The target is an Ig-like domain-containing protein from Bradyrhizobium.

Target sequence: MISTFTKTIGIVVFAGLVMAGPAAARSCIVPNIKTLDNQTVSGTMYVVSGKSCSIIVTSTRGPIFSARVVTPPSKGSVSINGNRVVYVARPGYIGDDRFVYARQGLDTINRPITRTIDVSVKVSDRL

Starting binder: QQQNEDYDEYDEENAQMVRQMIREQGITGPAAERLARRIMRKMYENDAFSEDQVMAEIEQFLAQQ

Computed backbone of the complex, before any changes:
């Protein structure tokens, strides 16, 4: 069927609702992280309970061949999805979590390097 | 030396994702390309960047229209 959904509209069922403000409700914030060659640096992730938060893997300062989870989190879950490291906060959980991920690549003079981030996760009901 | 083929696989995946997110907001044409390049530049200024931050850049662009 389908298509025959009348678009009828619930137009105004919206009882006087205002739009969310122009700043979208953030559910995922990862403050700037600067990695170091062959070292582990600390990072922080703020995420809303039950939501996901992706860190985009970029090729800054040389190509990247892969990313991997070095230490999985104990509360939520983390996975690699293409160019992203995806953390999913367990619904209903509020508190801290932690995971470690690493990026394998080359530096600007073609030497193999690993850049590792130890992510401290803060899960809350809103940001 | 040429940009290692002008692309890194991660760079291309990131570019496709950003363009798709822009397209999903109804932005097309030359404006979409300029916005994509701006977002990519900001993304590569950091070693970590979230998809929520990409969306925030798109929303900022829309608010300026």
């Amino acid at each position: 069927m389908i298509s025959t959904f009348t678009k009828t509209i619930g137009i105004v069922v919206f009882a006087g609702l205002v739009m969310a403000g122009p700043a979208a409700a953030r559910s995922c914030i990862v403050p700037n992280i600067k990695t170091l060659d062959n070292q582990t640096v600390s990072g922080t992730m703020y995420v809303v309970s039950g939501k996901s938060c992706s860190i985009i893997v970029t090729s800054t300062r040389g190509p990247i061949f892969s990313a991997r989870v070095v230490t999985p989190p104990s509360k939520g879950s983390v996975s690699i999805n293409g160019n992203r490291v995806v953390y999913v906060a367990r619904p209903g959980y509020i508190g801290d979590d932690r995971f470690v991920y690493a990026r394998q690549g080359l530096d600007t003079i073609n030497r193999p390097i690993t850049r590792t981030i130890d992510v401290s996760v803060k899960v809350s009901d809103r940001l | 030396q040429q940009q290692n083929e002008d692309y890194d696989e991660y760079d291309e995946e990131n570019a496709q994702m950003v363009r798709q997110m822009i397209r999903e907001q109804g932005i097309t044409g030359p404006a979409a390309e300029r916005l994509a390049r701006r977002i990519m530049r900001k993304m590569y200024e950091n070693d970590a960047f979230s998809e929520d931050q990409v969306m925030a850049e798109i929303e900022q662009f829309l608010a300026q229209q």

All structures and binding outcomes below are computational predictions, and none has been measured.

Round 1 applies D8→N/N14→H to the starting binder. Loop residue D8 has no steady contact, while N14 in helix 1 hydrogen-bonds to target N83 and the backbone of target V57. Predicted affinity falls, and the starting binder remains the reference. The variant cannot be placed reliably on the target. Histidine may not reproduce the amide's bonds, although the changes are not tested separately.

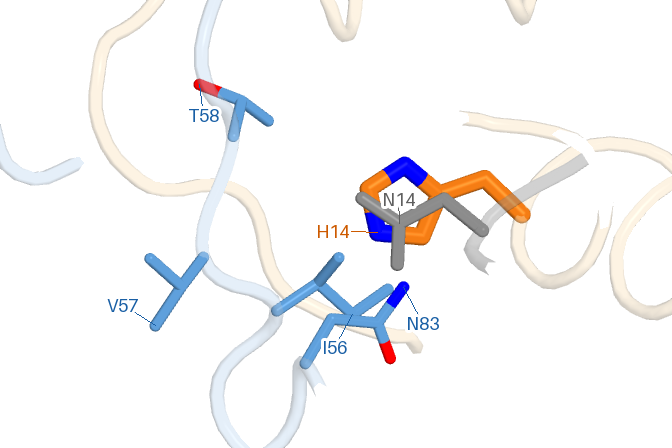
N14→H near target I56, V57, T58 and N83, with the old side chain gray, the new one orange and target residues blue. Here and below, any dashes link polar atoms that lie close in one sampled model; the discussion ignores those that don't recur across predictions.

Round 2 tests F49→Y in the loop between helices 2 and 3, where F49 forms a backbone-to-backbone hydrogen bond with target I56. The change is computed to be favorable and enters the reference. Y49 keeps the same bond, so the contacts do not explain the gain.

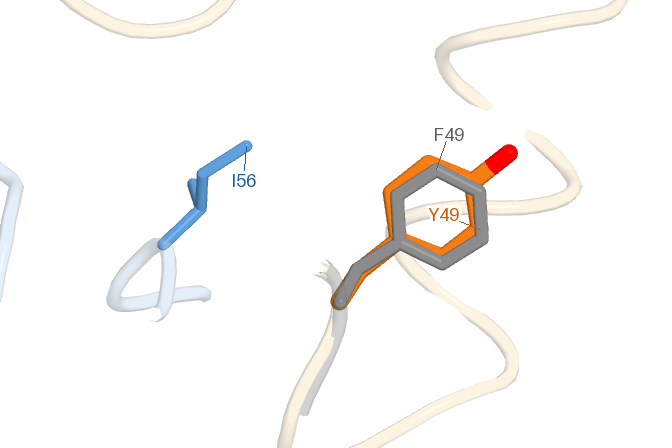
F49→Y beside target I56.

Round 3 makes D47→E in the same loop. D47 hydrogen-bonds to target I33, T35 and T60, touches K34, and forms salt bridges with R61 and R103. Computed binding goes down, and D47 is retained. Glutamate keeps the salt bridges but loses the T60 hydrogen bond and the K34 contact, and binder Y44 leaves target S59. The longer side chain probably fits this polar site less well despite its matching charge.

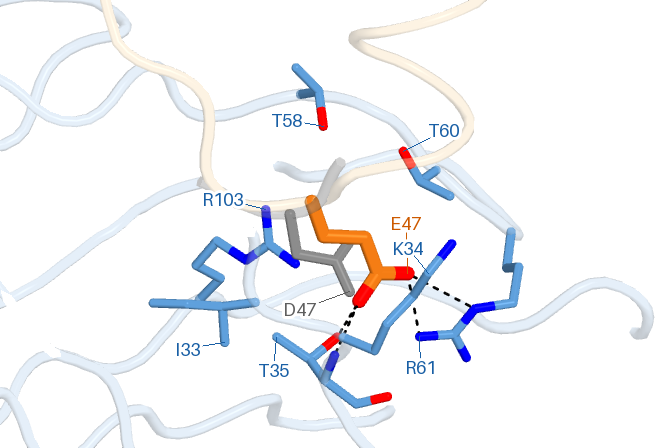
D47→E among target I33, K34, T35, T60, R61 and R103.

Round 4 introduces E51→K in helix 3. E51 bonds to the backbone of target S54, lies against I56 and forms a salt bridge with R84. The calculation strongly disfavors the change, which is dropped. No dependable binding mode emerges, plausibly because lysine replaces attraction to target R84 with repulsion.

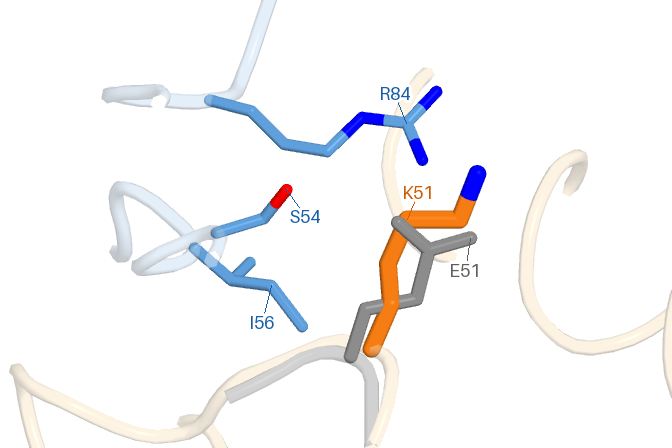
E51→K near target S54, I56 and R84, with the variant laid onto the earlier pose.

Round 5 combines D11→S/Y49→F. D11 in helix 1 hydrogen-bonds to target S59, and Y49 bonds to the target I56 backbone. Predicted affinity is essentially unchanged, and the reference stands. S11 has no steady contact and F49 keeps the backbone bond, while binder E9 reaches target F65 and binder D47 loses packing against target R103. The bond from D11 appears dispensable, though opposing effects could cancel.

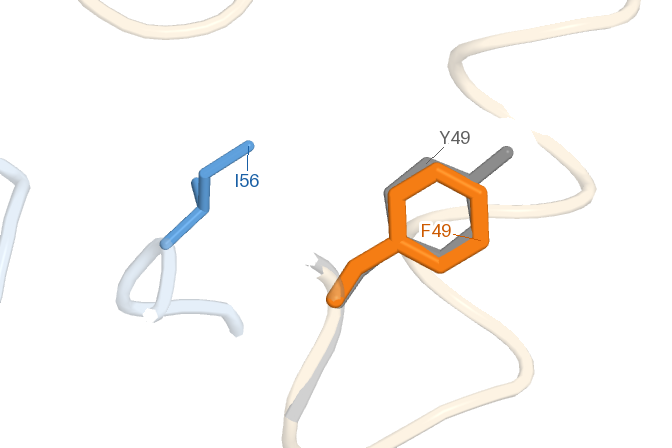
Y49→F beside target I56.

Round 6 tests M43→L/A63→F. M43 in helix 2 rests against target I56 and T58, while A63 in helix 3 has no steady partner. The variant is more likely to bind, by the model, and becomes the reference. L43 covers the same residues, and F63 makes no consistent contact here. Binder Q53 gains target I29, and binder Y44 loses target T58 and S59. Leucine may suit this largely nonpolar patch, but neither change can be credited alone.

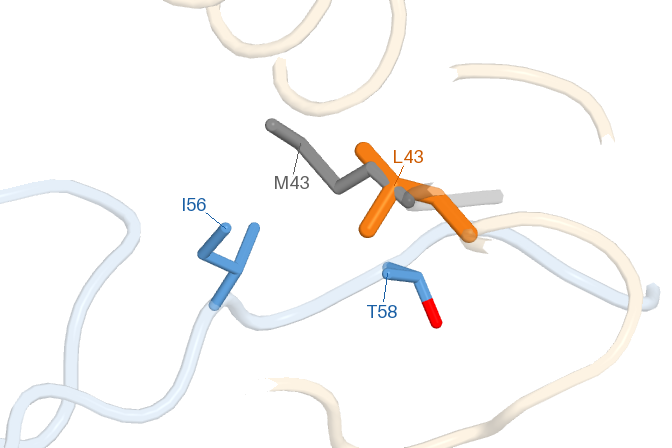
M43→L against target I56 and T58.

Round 7 applies Y10→Q/D47→Q. Y10 in helix 1 lies across target V57, I64 and N83, and D47 holds its polar network, including target R61 and R103. Computed binding goes down sharply, and both changes are discarded. The model finds no reliable arrangement. Losing the aromatic surface, the negative charge or both could account for this.

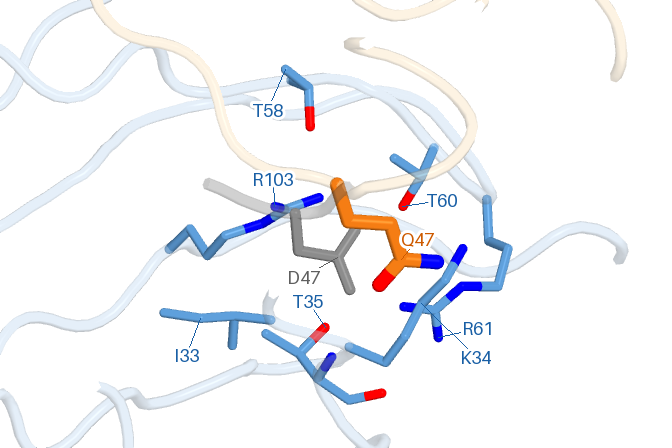
D47→Q near target T35, T60, R61 and R103, with the variant laid onto the earlier pose.

Round 8 pairs L43→F/A48→S. L43 contacts target I56 and T58, and loop residue A48 touches target I33. The pair is computed to be unfavorable and is not kept. Both positions retain their partners, and the F43 backbone bonds to target T58 and T60. However, binder D47 loses its salt bridge to target R103, and binder Q53 leaves target I29. The bulkier ring may shift the loop, or serine may suit its nonpolar neighbor poorly.

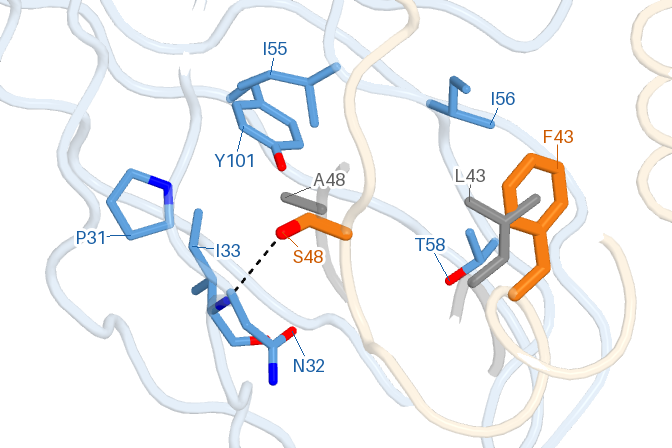
L43→F/A48→S near target I33, I55, I56 and T58.

Round 9 makes E13→D/L43→R. E13 in helix 1 only grazes target N83, while L43 sits on target I56 and T58. Predicted affinity falls steeply, leaving the reference as it is. The complex is not modelled with confidence. A charge against target I56 is a plausible cause, though the shorter acid at 13 may contribute.

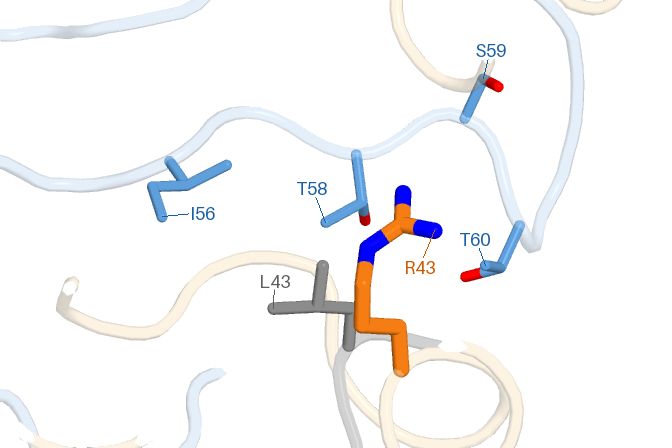
L43→R near target I56, T58, S59 and T60.

Round 10 tests N46→L/A48→D in the loop. N46 hydrogen-bonds to target N32 and, through its backbone, to T58, while A48 touches target I33. By the model, the variant is far less likely to bind, and it is set aside. Its position on the target is unresolved. Leucine cannot make side-chain hydrogen bonds and aspartate brings charge to a nonpolar contact, so either could be responsible.

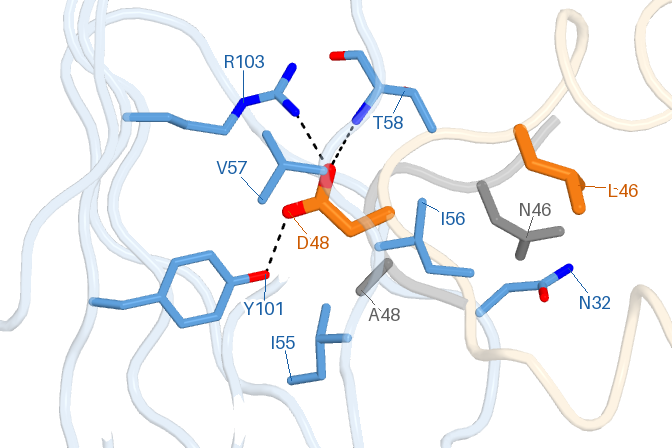
N46→L/A48→D near target N32, I55, I56, T58 and Y101.

Round 11 applies L43→E/A48→L, changing the residues that meet target I56 and T58, and target I33, respectively. The pair is computed to be highly unfavorable and is dropped, with no trustworthy placement found. As in round 9, charge at 43 may be poorly tolerated, but the effect of branched leucine at 48 cannot be separated out.

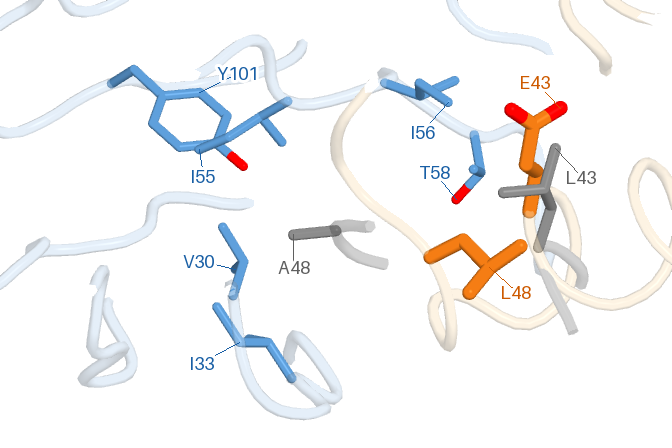
L43→E/A48→L near target V30, I33, I56 and T58, with the variant laid onto the earlier pose.

Round 12 makes the single change A48→M at the contact with target I33. Predicted affinity rises, and M48 joins the reference. Methionine reaches target V30 and I117 as well as I33, suggesting that its flexible chain fills hydrophobic space that alanine leaves empty. The backbone of binder D47 trades its bonds to target I33 and R103 for one to N32, and binder Q53 gains target V30.

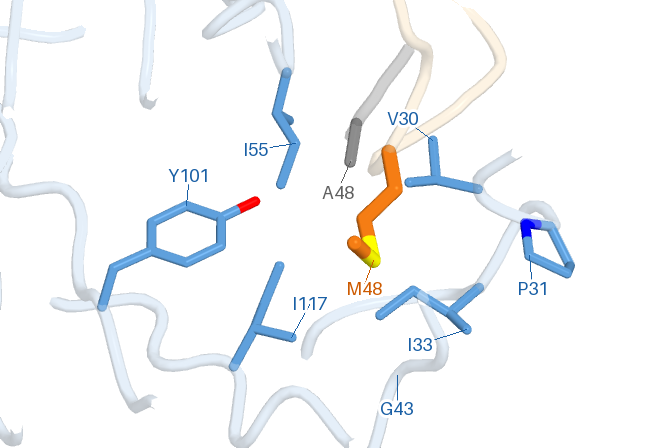
A48→M among target V30, I33, I55, Y101 and I117.

Round 13 combines N46→D/Y49→F. N46 hydrogen-bonds to target N32, and Y49 to the target I56 backbone. Computed binding goes down markedly, and neither change is kept. The model settles on no clear complex. Because earlier designs with F49 still bind in the model, suspicion falls on D46, which loses the amide's hydrogen-bond donor and adds a charge beside binder D47.

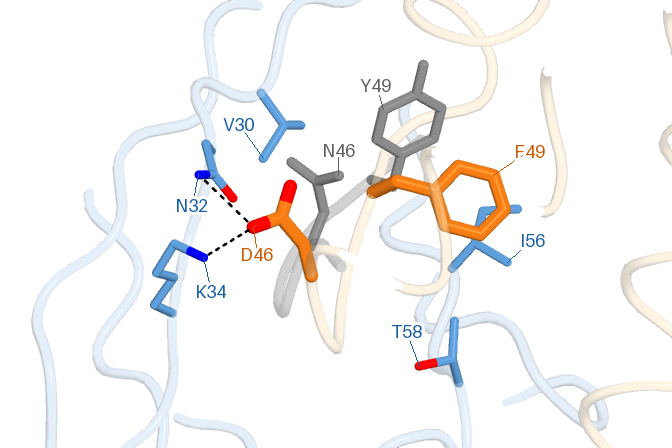
N46→D/Y49→F near target V30, N32, K34, I56 and T58.

Round 14 tests D11→S/Q53→D. D11 now only brushes target S59, while Q53 in helix 3 touches target I29 and V30 and bonds to the V30 backbone. The calculation favors the pair, which becomes the reference. D53 exchanges those contacts for a salt bridge with target R26. S11 remains marginal, but binder D8 now engages target S59 and P63, and binder Y10 reaches target F65. Either the salt bridge or the added contacts around helix 1 could explain the gain.

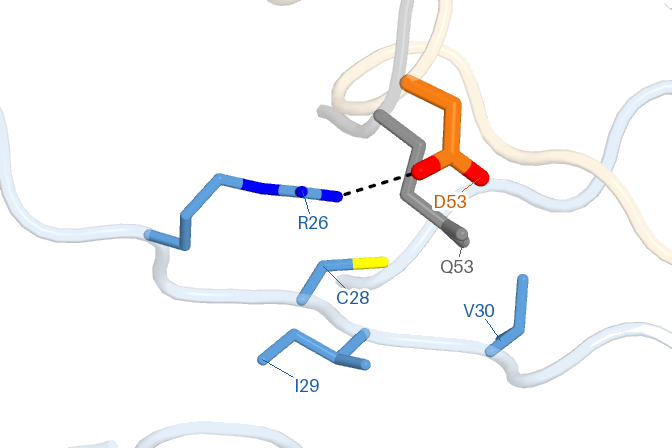
Q53→D near target R26, C28, I29 and V30.

Round 15 introduces Y49→W at the backbone bond to target I56. Predicted affinity falls substantially, and Y49 stays. No reliable binding mode remains. Since the model accommodates both phenylalanine and tyrosine, the larger indole may crowd the loop and disturb its pairing with the target strand.

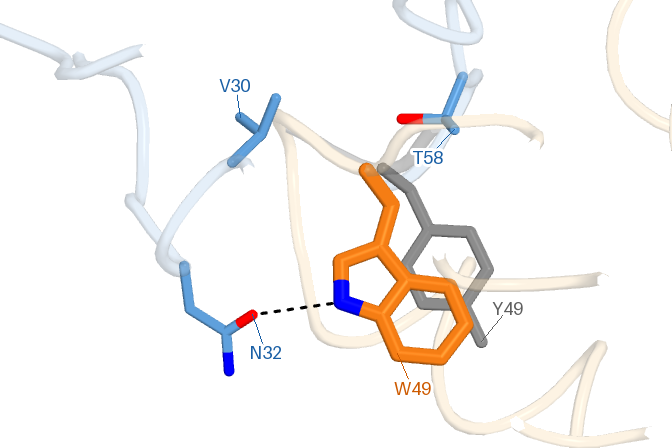
Y49→W near target V30, N32 and T58.

Round 16 applies N14→Y/D52→G. N14 bonds to target V57 and N83, and D52 in helix 3 touches target C28 and bonds to its backbone. The variant is much less likely to bind, by the model, and is discarded. Its placement is uncertain. As in round 1, a ring may fit poorly at 14, while glycine removes the side chain at 52 and may loosen the helix.

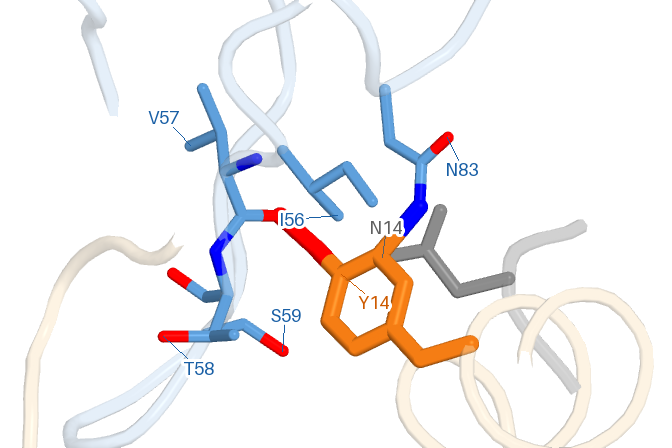
N14→Y near target I56, V57, T58, S59 and N83.

Round 17 makes D47→G, removing the side chain that bonds to target T35 and T60 and pairs with R61 and R103. The change is strongly disfavored by the calculation and is not kept. G47 has no steady contact, and binder N46 and M48 lose their backbone bonds to target T58 and N32, respectively. Aspartate therefore appears to position the surrounding loop as well as supply charge.

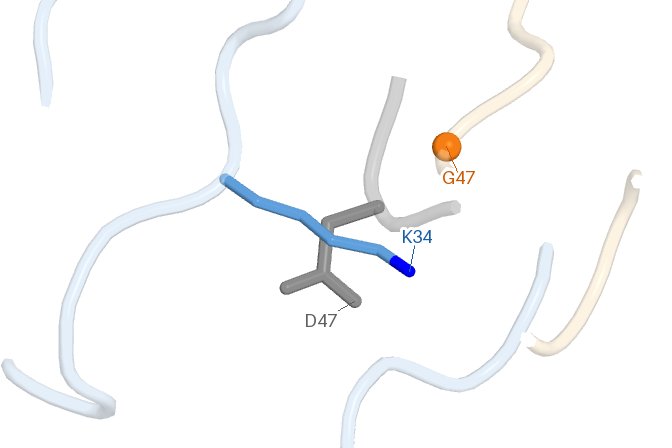
D47→G near target K34, with the old binder laid onto the new pose.

Round 18 pairs Y10→W/E45→R. Y10 spans target V57, I64, F65, S66 and N83, while E45 in helix 2 lightly touches target N32 and T60. Computed binding goes down, and the reference is retained. W10 loses target F65, binder E13 loses its bond to the target N83 backbone, and R45 grazes target N32 and K34. The indole may sit less well, or arginine may be unwelcome near the target's lysine.

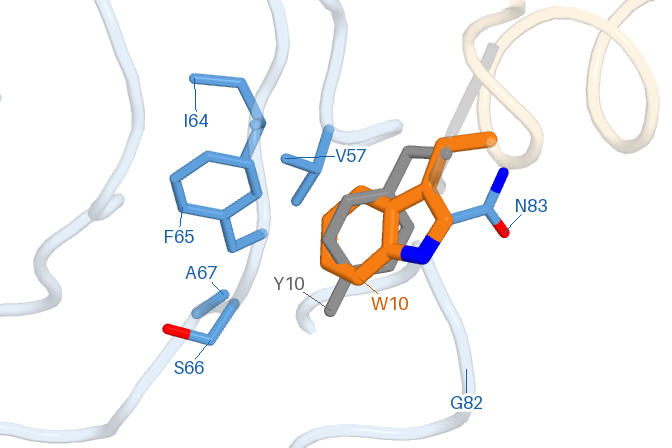
Y10→W among target V57, I64, F65, S66 and N83.

The best design overall comes from round 14 and carries D11→S/M43→L/A48→M/F49→Y/Q53→D/A63→F. Its predicted binding is far better than that of the starting binder, and its interface is modelled with confidence. In this complex, binder M48 also contacts target I55, and binder F63 meets target P22.

Final binder: QQQNEDYDEYSEENAQMVRQMIREQGITGPAAERLARRIMRKLYENDMYSEDDVMAEIEQFLFQQ

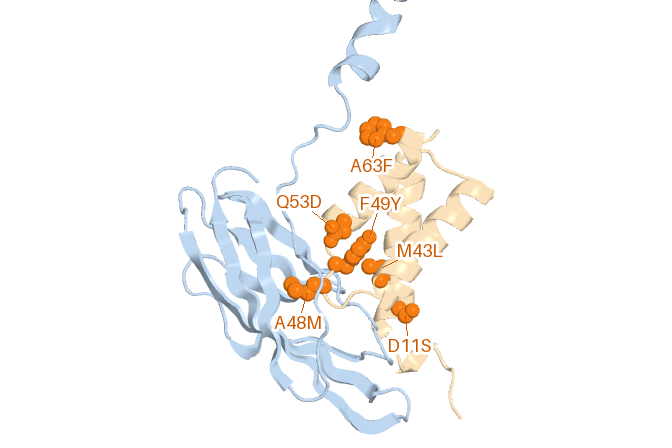
The whole final complex, with the target pale blue, the binder pale orange and side chains that differ from the start as orange spheres.

For this target, the predictions favor acidic binder residues opposite its arginines: aspartate at 47 for R61 and R103, glutamate at 51 for R84 and, less certainly, aspartate at 53 for R26. They favor methionine at 48 against target V30, I33, I55 and I117, and tyrosine at 49, whose backbone pairs with target I56. Paired changes also support a medium-sized nonpolar residue at 43 over target I56 and T58, tyrosine at 10, asparagines at 14 and 46, and aspartate at 52 for hydrogen bonding.

The calculations argue against lengthening or removing the side chain at 47, reversing the charge at 51 and placing tryptophan at 49. On the weaker evidence of paired changes, they also disfavor charge at 43, 46 or 48 and rings at 14.